# An antibody Fv against a nuclear transport factor 2 family protein

The target is a nuclear transport factor 2 family protein from Lactobacillaceae, possibly a single domain of it: MISQAQQHQKIQTYFQMWLNRDWSRLADLFTSNCVYEECYGPVYRNFAEIQQWINHQKQKQVVTAWPIHEFIDAGPTVIVTWTFAAREQTSYLFDGVSIIHFAADGRFDQVREFEAKHERRYPYENAETKKY

The starting Fv, with heavy chain (HC) and light chain (LC) each numbered sequentially: VH: QVQLVQSGAEVKETGESLNISCKVSGNSFTYEYISWVRQMPGNGLEWMGRILPVVSYKNYRPSFQGHVTISADKSTSTAYLQWRSLKASDTAMYYCARSPAPQGRYAKGDEDRNIWGQGTMVTVSS VL: EIVMTQSPLTLPVTPGAPASISCRSSQSTDDKVYKRFLDWYLQKPGQSPQLLIYLLSKRASGVPDRFSGSGSGTDFTLKISRVEAEDVGVYYCMQDLQHQDFGQGTRLEIK

In silico complex, binder last:
Amino acid sequence: MISQAQQHQKIQTYFQMWLNRDWSRLADLFTSNCVYEECYGPVYRNFAEIQQWINHQKQKQVVTAWPIHEFIDAGPTVIVTWTFAAREQTSYLFDGVSIIHFAADGRFDQVREFEAKHERRYPYENAETKKY
Amino acid sequence: QVQLVQSGAEVKETGESLNISCKVSGNSFTYEYISWVRQMPGNGLEWMGRILPVVSYKNYRPSFQGHVTISADKSTSTAYLQWRSLKASDTAMYYCARSPAPQGRYAKGDEDRNIWGQGTMVTVSS
Amino acid sequence: EIVMTQSPLTLPVTPGAPASISCRSSQSTDDKVYKRFLDWYLQKPGQSPQLLIYLLSKRASGVPDRFSGSGSGTDFTLKISRVEAEDVGVYYCMQDLQHQDFGQGTRLEIK
């Protein structure tokens, strides 16, 4: 099992591949049977499908920002919170969470992504004490 | 109507610091990419870098990395271009420009337009 | 980093005649984003640059339909069907990916 610092570095390296559009070392990060669940619904069942997805996705999407906000460590699992900004025909941004499980050799064997709205509302920020 | 209003012309000496500003009117500064573009006298446009204020994400052209700092202040809707030590070759017109703004997961219409500031002339004498 | 090479660098045009400006990207990959995210700007004398064309072929708001953009592979073209006096200035292509890489500019002049 690799250290937490090494786990964080591999996750940061993966994000940088999208930001730099350089996936030449992608195989160093994923086990051959890694399952990748996108927050949009698609599931990639192994590394060959992950590579196919990236080969297609890079033709329509430019990732413009993907800052990591927090790592939450749980042994072989790391939870990563982030904001994602990208451009296709138009620009978009959302918050997200990745739950990433590490195999014994230190590669990802499961990635699960979840999407959240970036904009926060405070529905009670202007609430007044009212009498009935 | 979004407008980008830049700070006034600067006359400086080599080695001095400088901070020039780009104030964005309207509601969308936080989610706009703000770029800085240099135009040396008699020359074309040269992108220096950009910032996405919502997450303070900066991206520099490698030749400018370490020479300038791009920053933003969300509370004043202002982007900044900063030098710690000016060079004579920094003499140029500097523009800020709005890049396409991110929106939630689905973006509406054709709001992906660049809008430019009026420019800030910086003259650096040795 | 991508180098955008424009030709011609100076383009004298008779009023009412068509004009064509070429731009070539140094990027050789087949990724469609390198074709899609291509913009054109006009800088009129004494003014800030203004957007003419974005996403390869879409005209910005207020841009006359005499302006059109196209591209194939690494080669991009801005066409003006009938040049008017107000079209004088320097035209720049720009590829907008990780960086915003401008071409060196084409000066359009009325002769």

Every structure and change in binding described here is a prediction, and none has been measured.

## CDR-L1, CDR-L3 and the target's Val62 to Pro67 stretch

Trial 1 sets LC Asp96Asn against the starting design, the initial reference, and predicted binding is a tie. In CDR-L3, Asp96 forms a salt bridge with target Arg87. The neutral Asn96 instead rests against that arginine and hydrogen-bonds to it through its own backbone. A negative charge therefore seems dispensable here. The reference keeps Asp96.

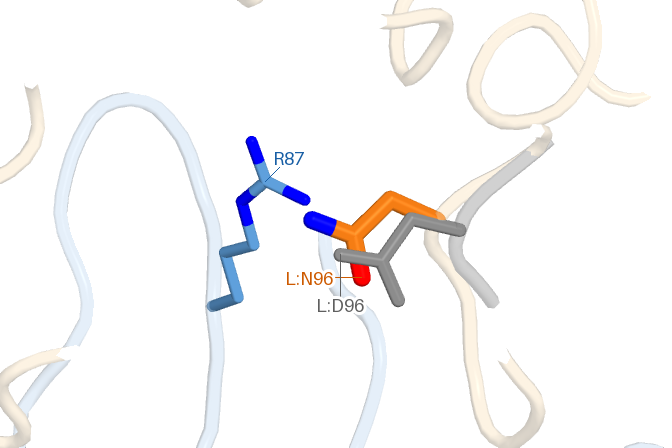
LC Asp96Asn beside target Arg87, with the old side chain gray, the new one orange and target residues blue. Only one of the repeated predictions is pictured each time, with dashes for its possible hydrogen bonds; the text follows the consensus of the predictions, so the two can differ.

Carrying HC Tyr33Trp and HC Gln103Glu, the binder in trial 2 is predicted to bind more strongly than the reference. In CDR-H1, Trp33 gives up the tyrosine's hydrogen bond to target Thr64 but covers both Thr64 and Ala65. In CDR-H3, Glu103 keeps the backbone pairing with target Ser91 and loses that with Leu93. A broader ring over small strand residues is a plausible benefit, though neither mutation is tested alone. Both enter the reference.

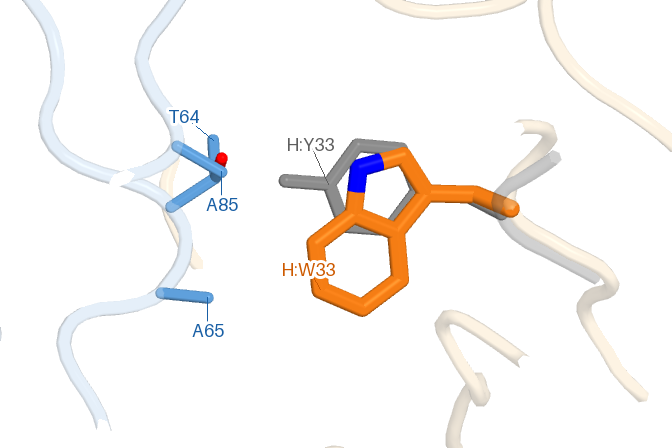
HC Tyr33Trp with target Thr64, Ala65 and Ala85.

With LC Val33Leu and LC Gln98Tyr in trial 3, predicted affinity sinks far below the reference. Val33, in CDR-L1, lies against target Lys60 and Val62, while Gln98, in CDR-L3, touches target Arg21 and hydrogen-bonds to the backbone of Leu19. The variant cannot be placed reliably on the target. Either larger side chain might crowd its site, and both are dropped.

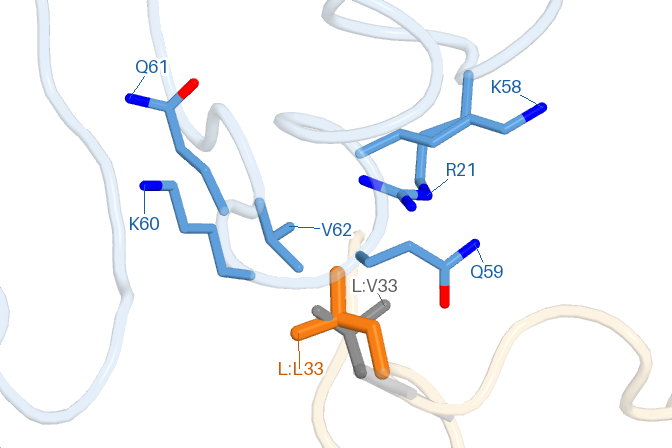
LC Val33Leu with target Arg21 and Lys58 through Val62.

Trial 4 makes HC Tyr57His, and the computed consequence for complex formation is a large loss. This CDR-H2 tyrosine leans on target Ala65 and Pro67, and with histidine no dependable binding arrangement emerges. Aromatic rings stack well on proline, and the smaller, more polar imidazole may cover this nonpolar patch poorly. Tyr57 stays.

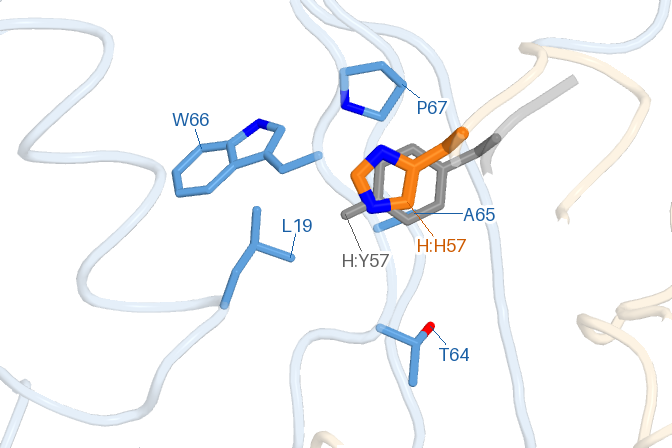
HC Tyr57His with target Leu19 and Thr64 through Pro67.

For LC Tyr34Asp, trial 5, the model gives severely impaired binding. The CDR-L1 tyrosine hydrogen-bonds to target Arg21, and the variant has no trustworthy docked structure. Aspartate might look a natural partner for arginine, but it has much less reach and lacks a ring that could support the loop. One lost hydrogen bond hardly explains so large an effect. Tyr34 is retained.

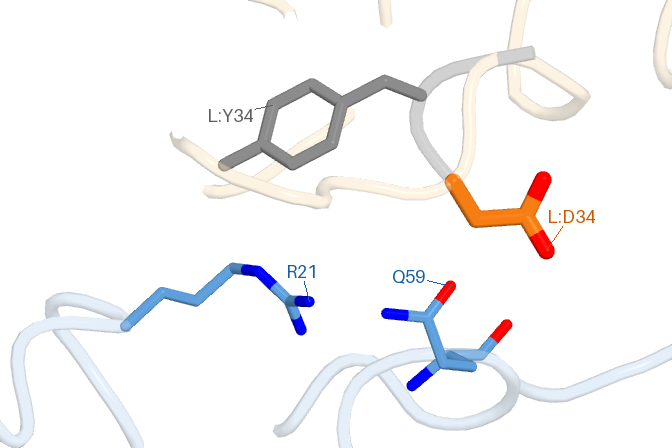
LC Tyr34Asp, overlaid on the reference pose, with target Arg21 and Gln59.

## CDR-H3, CDR-H2 and the strand around target Leu93

HC Pro102Val, in trial 6, is likely beneficial for binding relative to the reference. Pro102 sits against target Ser91 and Tyr92. Val102 keeps the Tyr92 contact and pairs backbone to backbone with Ser91 and Leu93. Valine supplies the amide hydrogen that proline lacks and favors an extended conformation, which probably helps CDR-H3 run alongside the target strand. It joins the reference, although LC Gln98 loses its hydrogen bond to target Leu19.

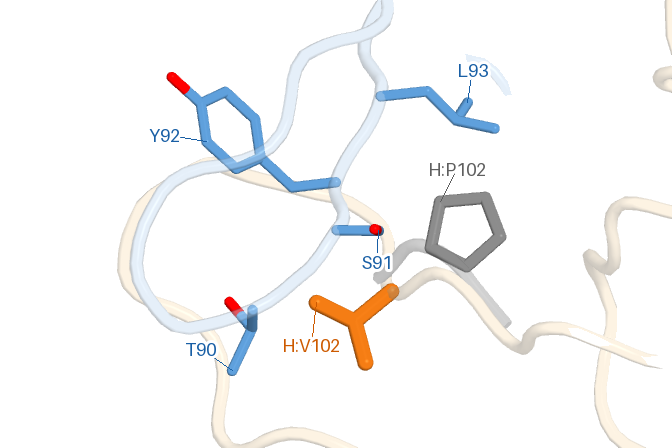
HC Pro102Val with target Thr90, Ser91, Tyr92 and Leu93.

Trial 7 compares HC Ala101Val plus LC Asp96Ser with the reference, and the predicted advantage goes to the variant. Ala101 reaches only target Ser91, whereas Val101 extends to Tyr92 and Leu93. Ser96 replaces the salt bridge to target Arg87 with a hydrogen bond. LC Leu97 also picks up target Val62, and LC Gln98 regains its bond to Leu19. Fuller nonpolar coverage of the strand may be the gain, but the two effects cannot be separated. Both mutations are carried forward.

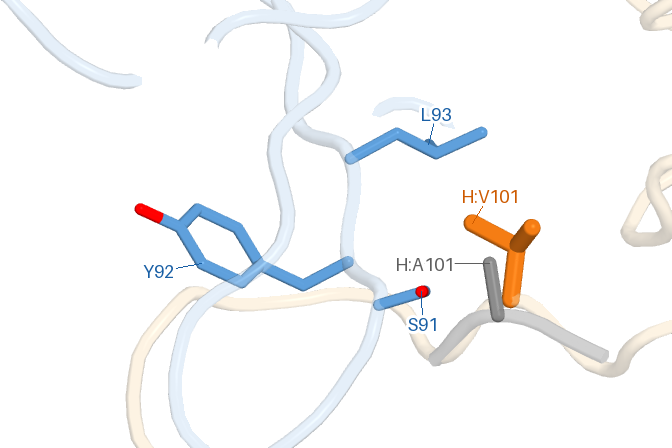
HC Ala101Val with target Ser91, Tyr92 and Leu93.

With HC Arg105Ser and LC Lys32Pro, trial 8 yields a weaker modelled interaction than the reference. Arg105, in CDR-H3, lies against target Tyr40 and Tyr92 and forms a salt bridge with Glu88, despite the nearby positive charge of Lys60. Ser105 keeps Tyr40, touches Phe94 and hydrogen-bonds to Glu115, but loses Tyr92 and the bridge. In CDR-L1, Pro32 lacks the lysine's backbone hydrogen bond to target Gln59, and neighboring LC Asp31 loses its salt bridge to target Lys58. Either set of losses could be responsible, and neither mutation is kept.

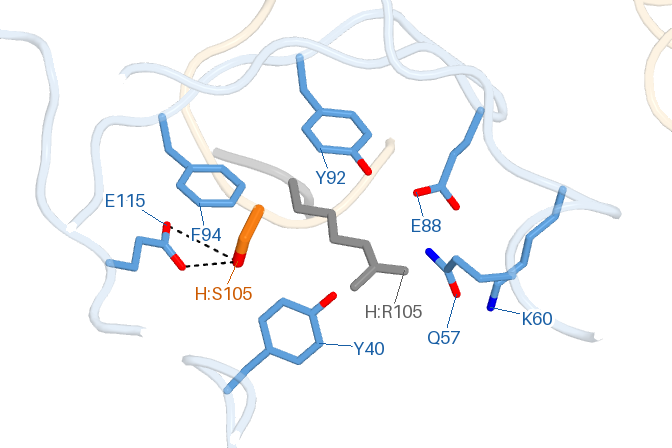
HC Arg105Ser with target Tyr40, Lys60, Glu88, Tyr92, Phe94 and Glu115.

The HC Leu52Arg variant of trial 9 probably falls far below the reference in affinity. This CDR-H2 leucine only grazes target Ala65, Ala85 and Leu93, yet with arginine the model finds no convincing complex. Those neighbors are all nonpolar, so a long, charged side chain may find neither room nor a partner. Leu52 remains.

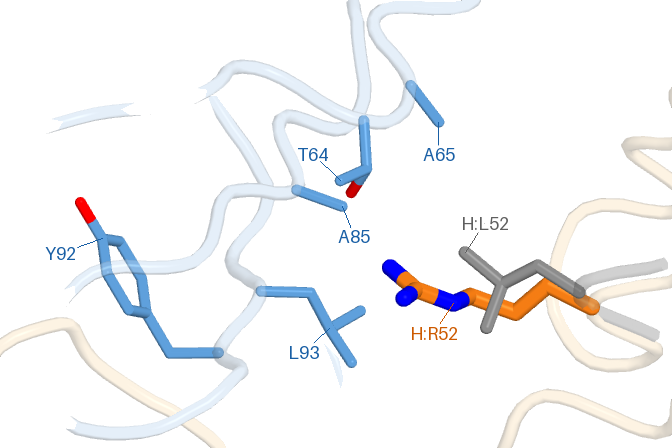
HC Leu52Arg with target Thr64, Ala65, Ala85, Tyr92 and Leu93.

Trial 10 combines HC Glu103Asp with HC Arg105Asn, and the predicted result is a large loss of binding. Asp103 preserves the glutamate's hydrogen bonds to the backbone of target His118 and Glu119 but no longer touches Lys117. Asn105 contacts only target Phe94, giving up Tyr40, Tyr92 and the Glu88 salt bridge. LC Asp39 also loses its bridge to target Arg87. Reach may matter at both mutated positions, though the cost cannot be divided between them. The reference is unchanged.

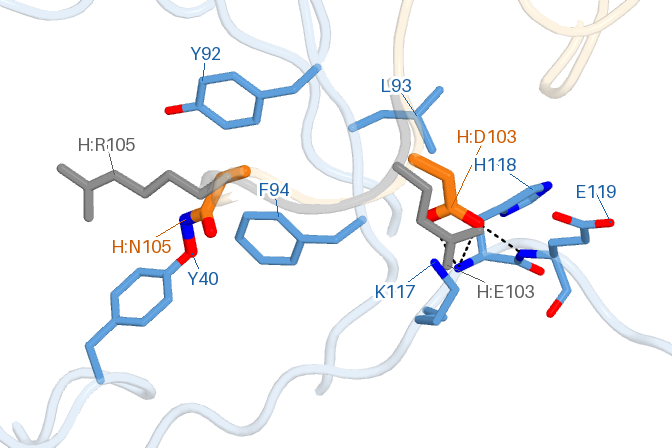
HC Glu103Asp and HC Arg105Asn with target Tyr40, Tyr92 through Phe94, and Lys117 through Glu119.

## The target's His118 loop, Arg87 and the surrounding rim

In trial 11, HC Val54Thr gives improved binding in the model. This CDR-H2 valine rests against target His118. Threonine has nearly the same shape and keeps that contact, while its hydroxyl allows a new hydrogen bond to the histidine. HC Glu103 also gains a salt bridge to target Lys117 and contact with Leu93. Adding a polar partner without adding bulk appears to suit this loop, and Thr54 enters the reference.

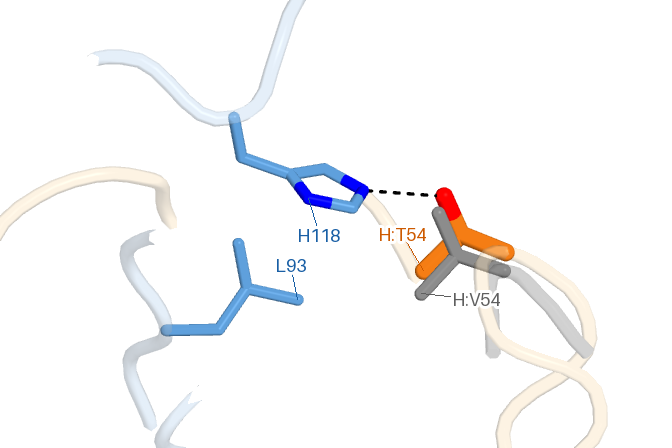
HC Val54Thr with target Leu93 and His118.

HC Arg50Trp with HC Gly109Ala, trial 12, is likely neutral for binding. In CDR-H2, Trp50 makes fuller contact with target Thr64 than the arginine does, while CDR-H3 position 109 stays at the fringe of target Thr90. The LC gains some contacts, and HC Glu103 loses target Leu93. More contact evidently need not mean a better prediction, and neither mutation is adopted.

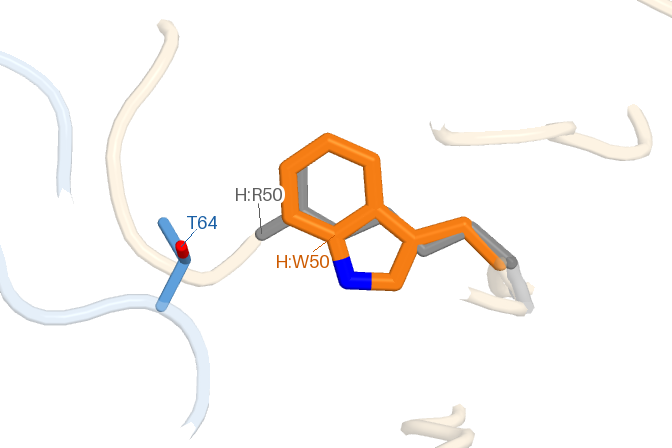
HC Arg50Trp with target Thr64.

Trial 13 puts LC Asp30Glu against the reference, and computed binding comes out about even. Either acid at this CDR-L1 position only brushes target Gln59, so the extra methylene seems to reach nothing useful. Losing the contacts of LC Lys32 with target Gln59 and HC Glu103 with target Leu93 has little apparent cost. Asp30 stays.

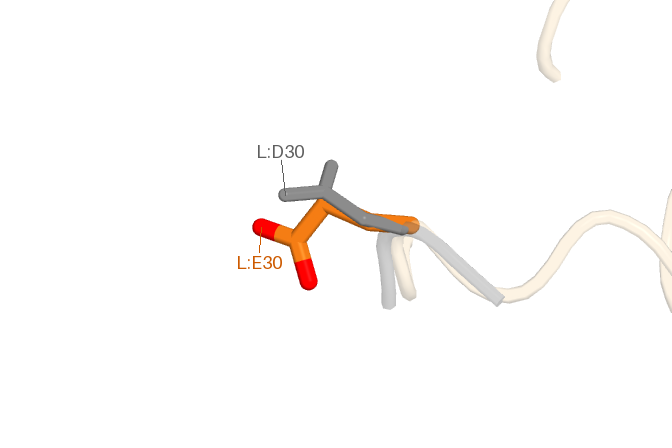
LC Asp30Glu, with no target residue near enough to be drawn.

Bearing HC Arg105Tyr and LC Phe37Tyr, the binder in trial 14 is expected to bind far more weakly than the reference. Tyr105 holds no stable contact with the target, forfeiting the arginine's interactions with Tyr40, Tyr92 and Glu88. In CDR-L1, Phe37 lies against target Val62, Arg87 and Glu88. Tyr37 keeps Arg87 and hydrogen-bonds to Ser91 and the Glu88 backbone, but leaves Val62. The binder shifts position, and HC Tyr31 and HC Trp33 lose contacts too. Either mutation could drive the shift, and both are discarded.

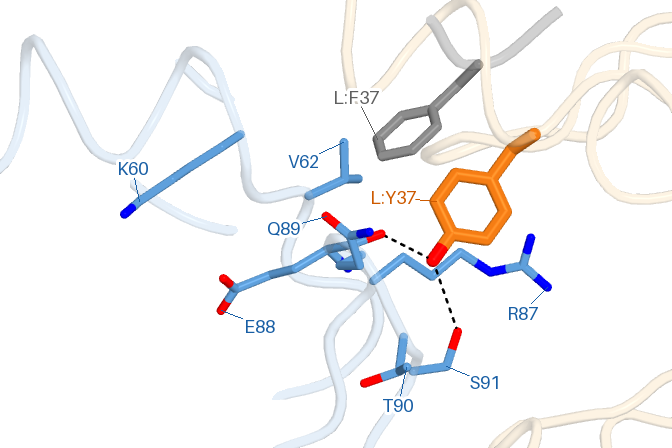
LC Phe37Tyr with target Lys60, Val62 and Arg87 through Ser91.

With HC Gly109Tyr and LC Ser96Glu in trial 15, affinity probably stays level with the reference. Even tyrosine at HC 109 only skims target Thr90. Glu96 restores a salt bridge to target Arg87 in place of serine's hydrogen bond, while a few contacts elsewhere lapse. As in trial 1, charge at LC 96 brings no evident benefit. The reference keeps Gly109 and Ser96.

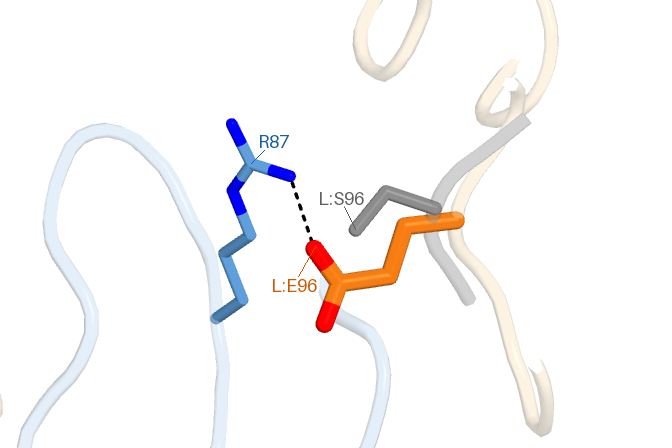
LC Ser96Glu with target Arg87.

Trial 16 repeats HC Leu52Arg on the current reference, and the predicted consequence is a large loss. Leu52 now sits firmly against target Leu93, and the arginine variant again has no reliable placement. The same result in two backgrounds supports the inference that this nonpolar site cannot accommodate a long, charged residue. Leu52 is kept.

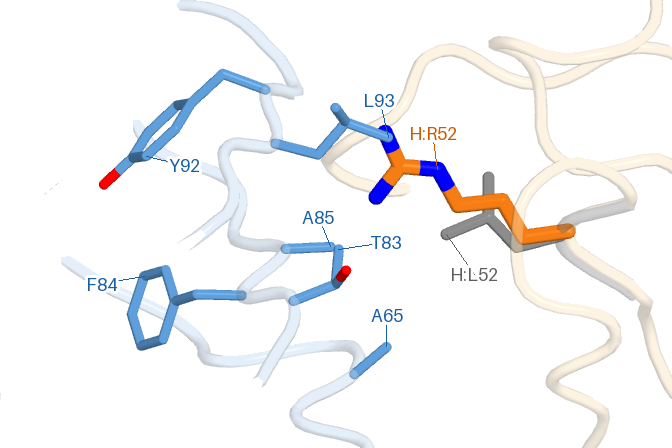
HC Leu52Arg, overlaid on the reference pose, with target Ala65, Thr83 through Ala85, Tyr92 and Leu93.

For HC Gly109Thr, trial 17, modelled binding is essentially unaltered. Threonine, like glycine, alanine and tyrosine, stays marginal to target Thr90, and HC Glu103 again loses target Leu93 without evident penalty. Position 109 seems too peripheral for its side chain to matter much, and Gly109 remains.

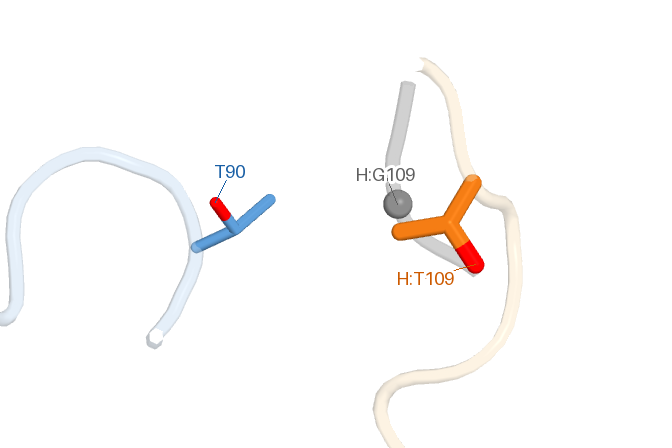
HC Gly109Thr with target Thr90.

## The resulting complex

The best design overall is the reference from trial 11, with a confidently modelled interface and far better predicted binding than the start. It carries HC Tyr33Trp, Val54Thr, Ala101Val, Pro102Val and Gln103Glu, together with LC Asp96Ser.

Its sequence is: VH: QVQLVQSGAEVKETGESLNISCKVSGNSFTYEWISWVRQMPGNGLEWMGRILPTVSYKNYRPSFQGHVTISADKSTSTAYLQWRSLKASDTAMYYCARSPVVEGRYAKGDEDRNIWGQGTMVTVSS VL: EIVMTQSPLTLPVTPGAPASISCRSSQSTDDKVYKRFLDWYLQKPGQSPQLLIYLLSKRASGVPDRFSGSGSGTDFTLKISRVEAEDVGVYYCMQSLQHQDFGQGTRLEIK

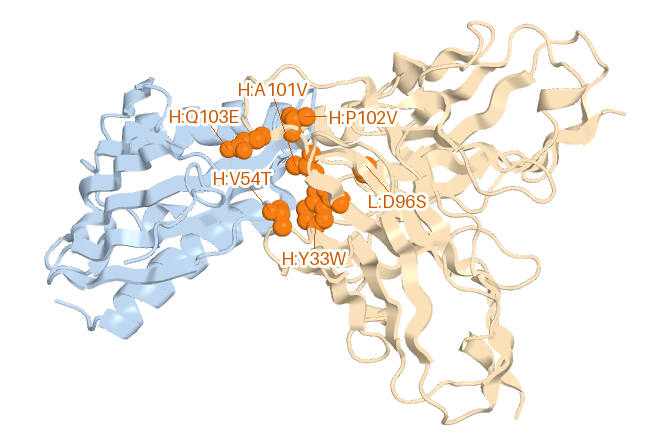
The whole final complex, with the target pale blue, the binder pale orange and side chains that differ from the start as orange spheres.

## What this target wants from a binder

The predictions favor a CDR-H3 that follows target Ser91 to Leu93, with valines at HC 101 and 102 and a backbone free to hydrogen-bond. Beside it, they favor leucine at HC 52 against target Leu93, and large aromatics at HC 33 and 57 over target Thr64, Ala65 and Pro67. The target's Lys117 to Glu119 loop takes polar partners, threonine at HC 54 and glutamate at HC 103. Of the gains, only Val102 and Thr54 are isolated.

Arginine is the preferred residue at HC 105, spanning target Tyr40, Tyr92 and Glu88. Every replacement fares worse, although each comes with a second mutation. On the LC, the predictions favor keeping Tyr34 and, less certainly, Lys32, Val33, Phe37 and Gln98. LC 96 accepts neutral polar or acidic partners for target Arg87, while the changes tried at LC 30, HC 50 and HC 109 offer no computed gain.

The clearest changes to avoid are arginine at HC 52, histidine at HC 57 and aspartate at LC 34, each predicted to be severely damaging on its own.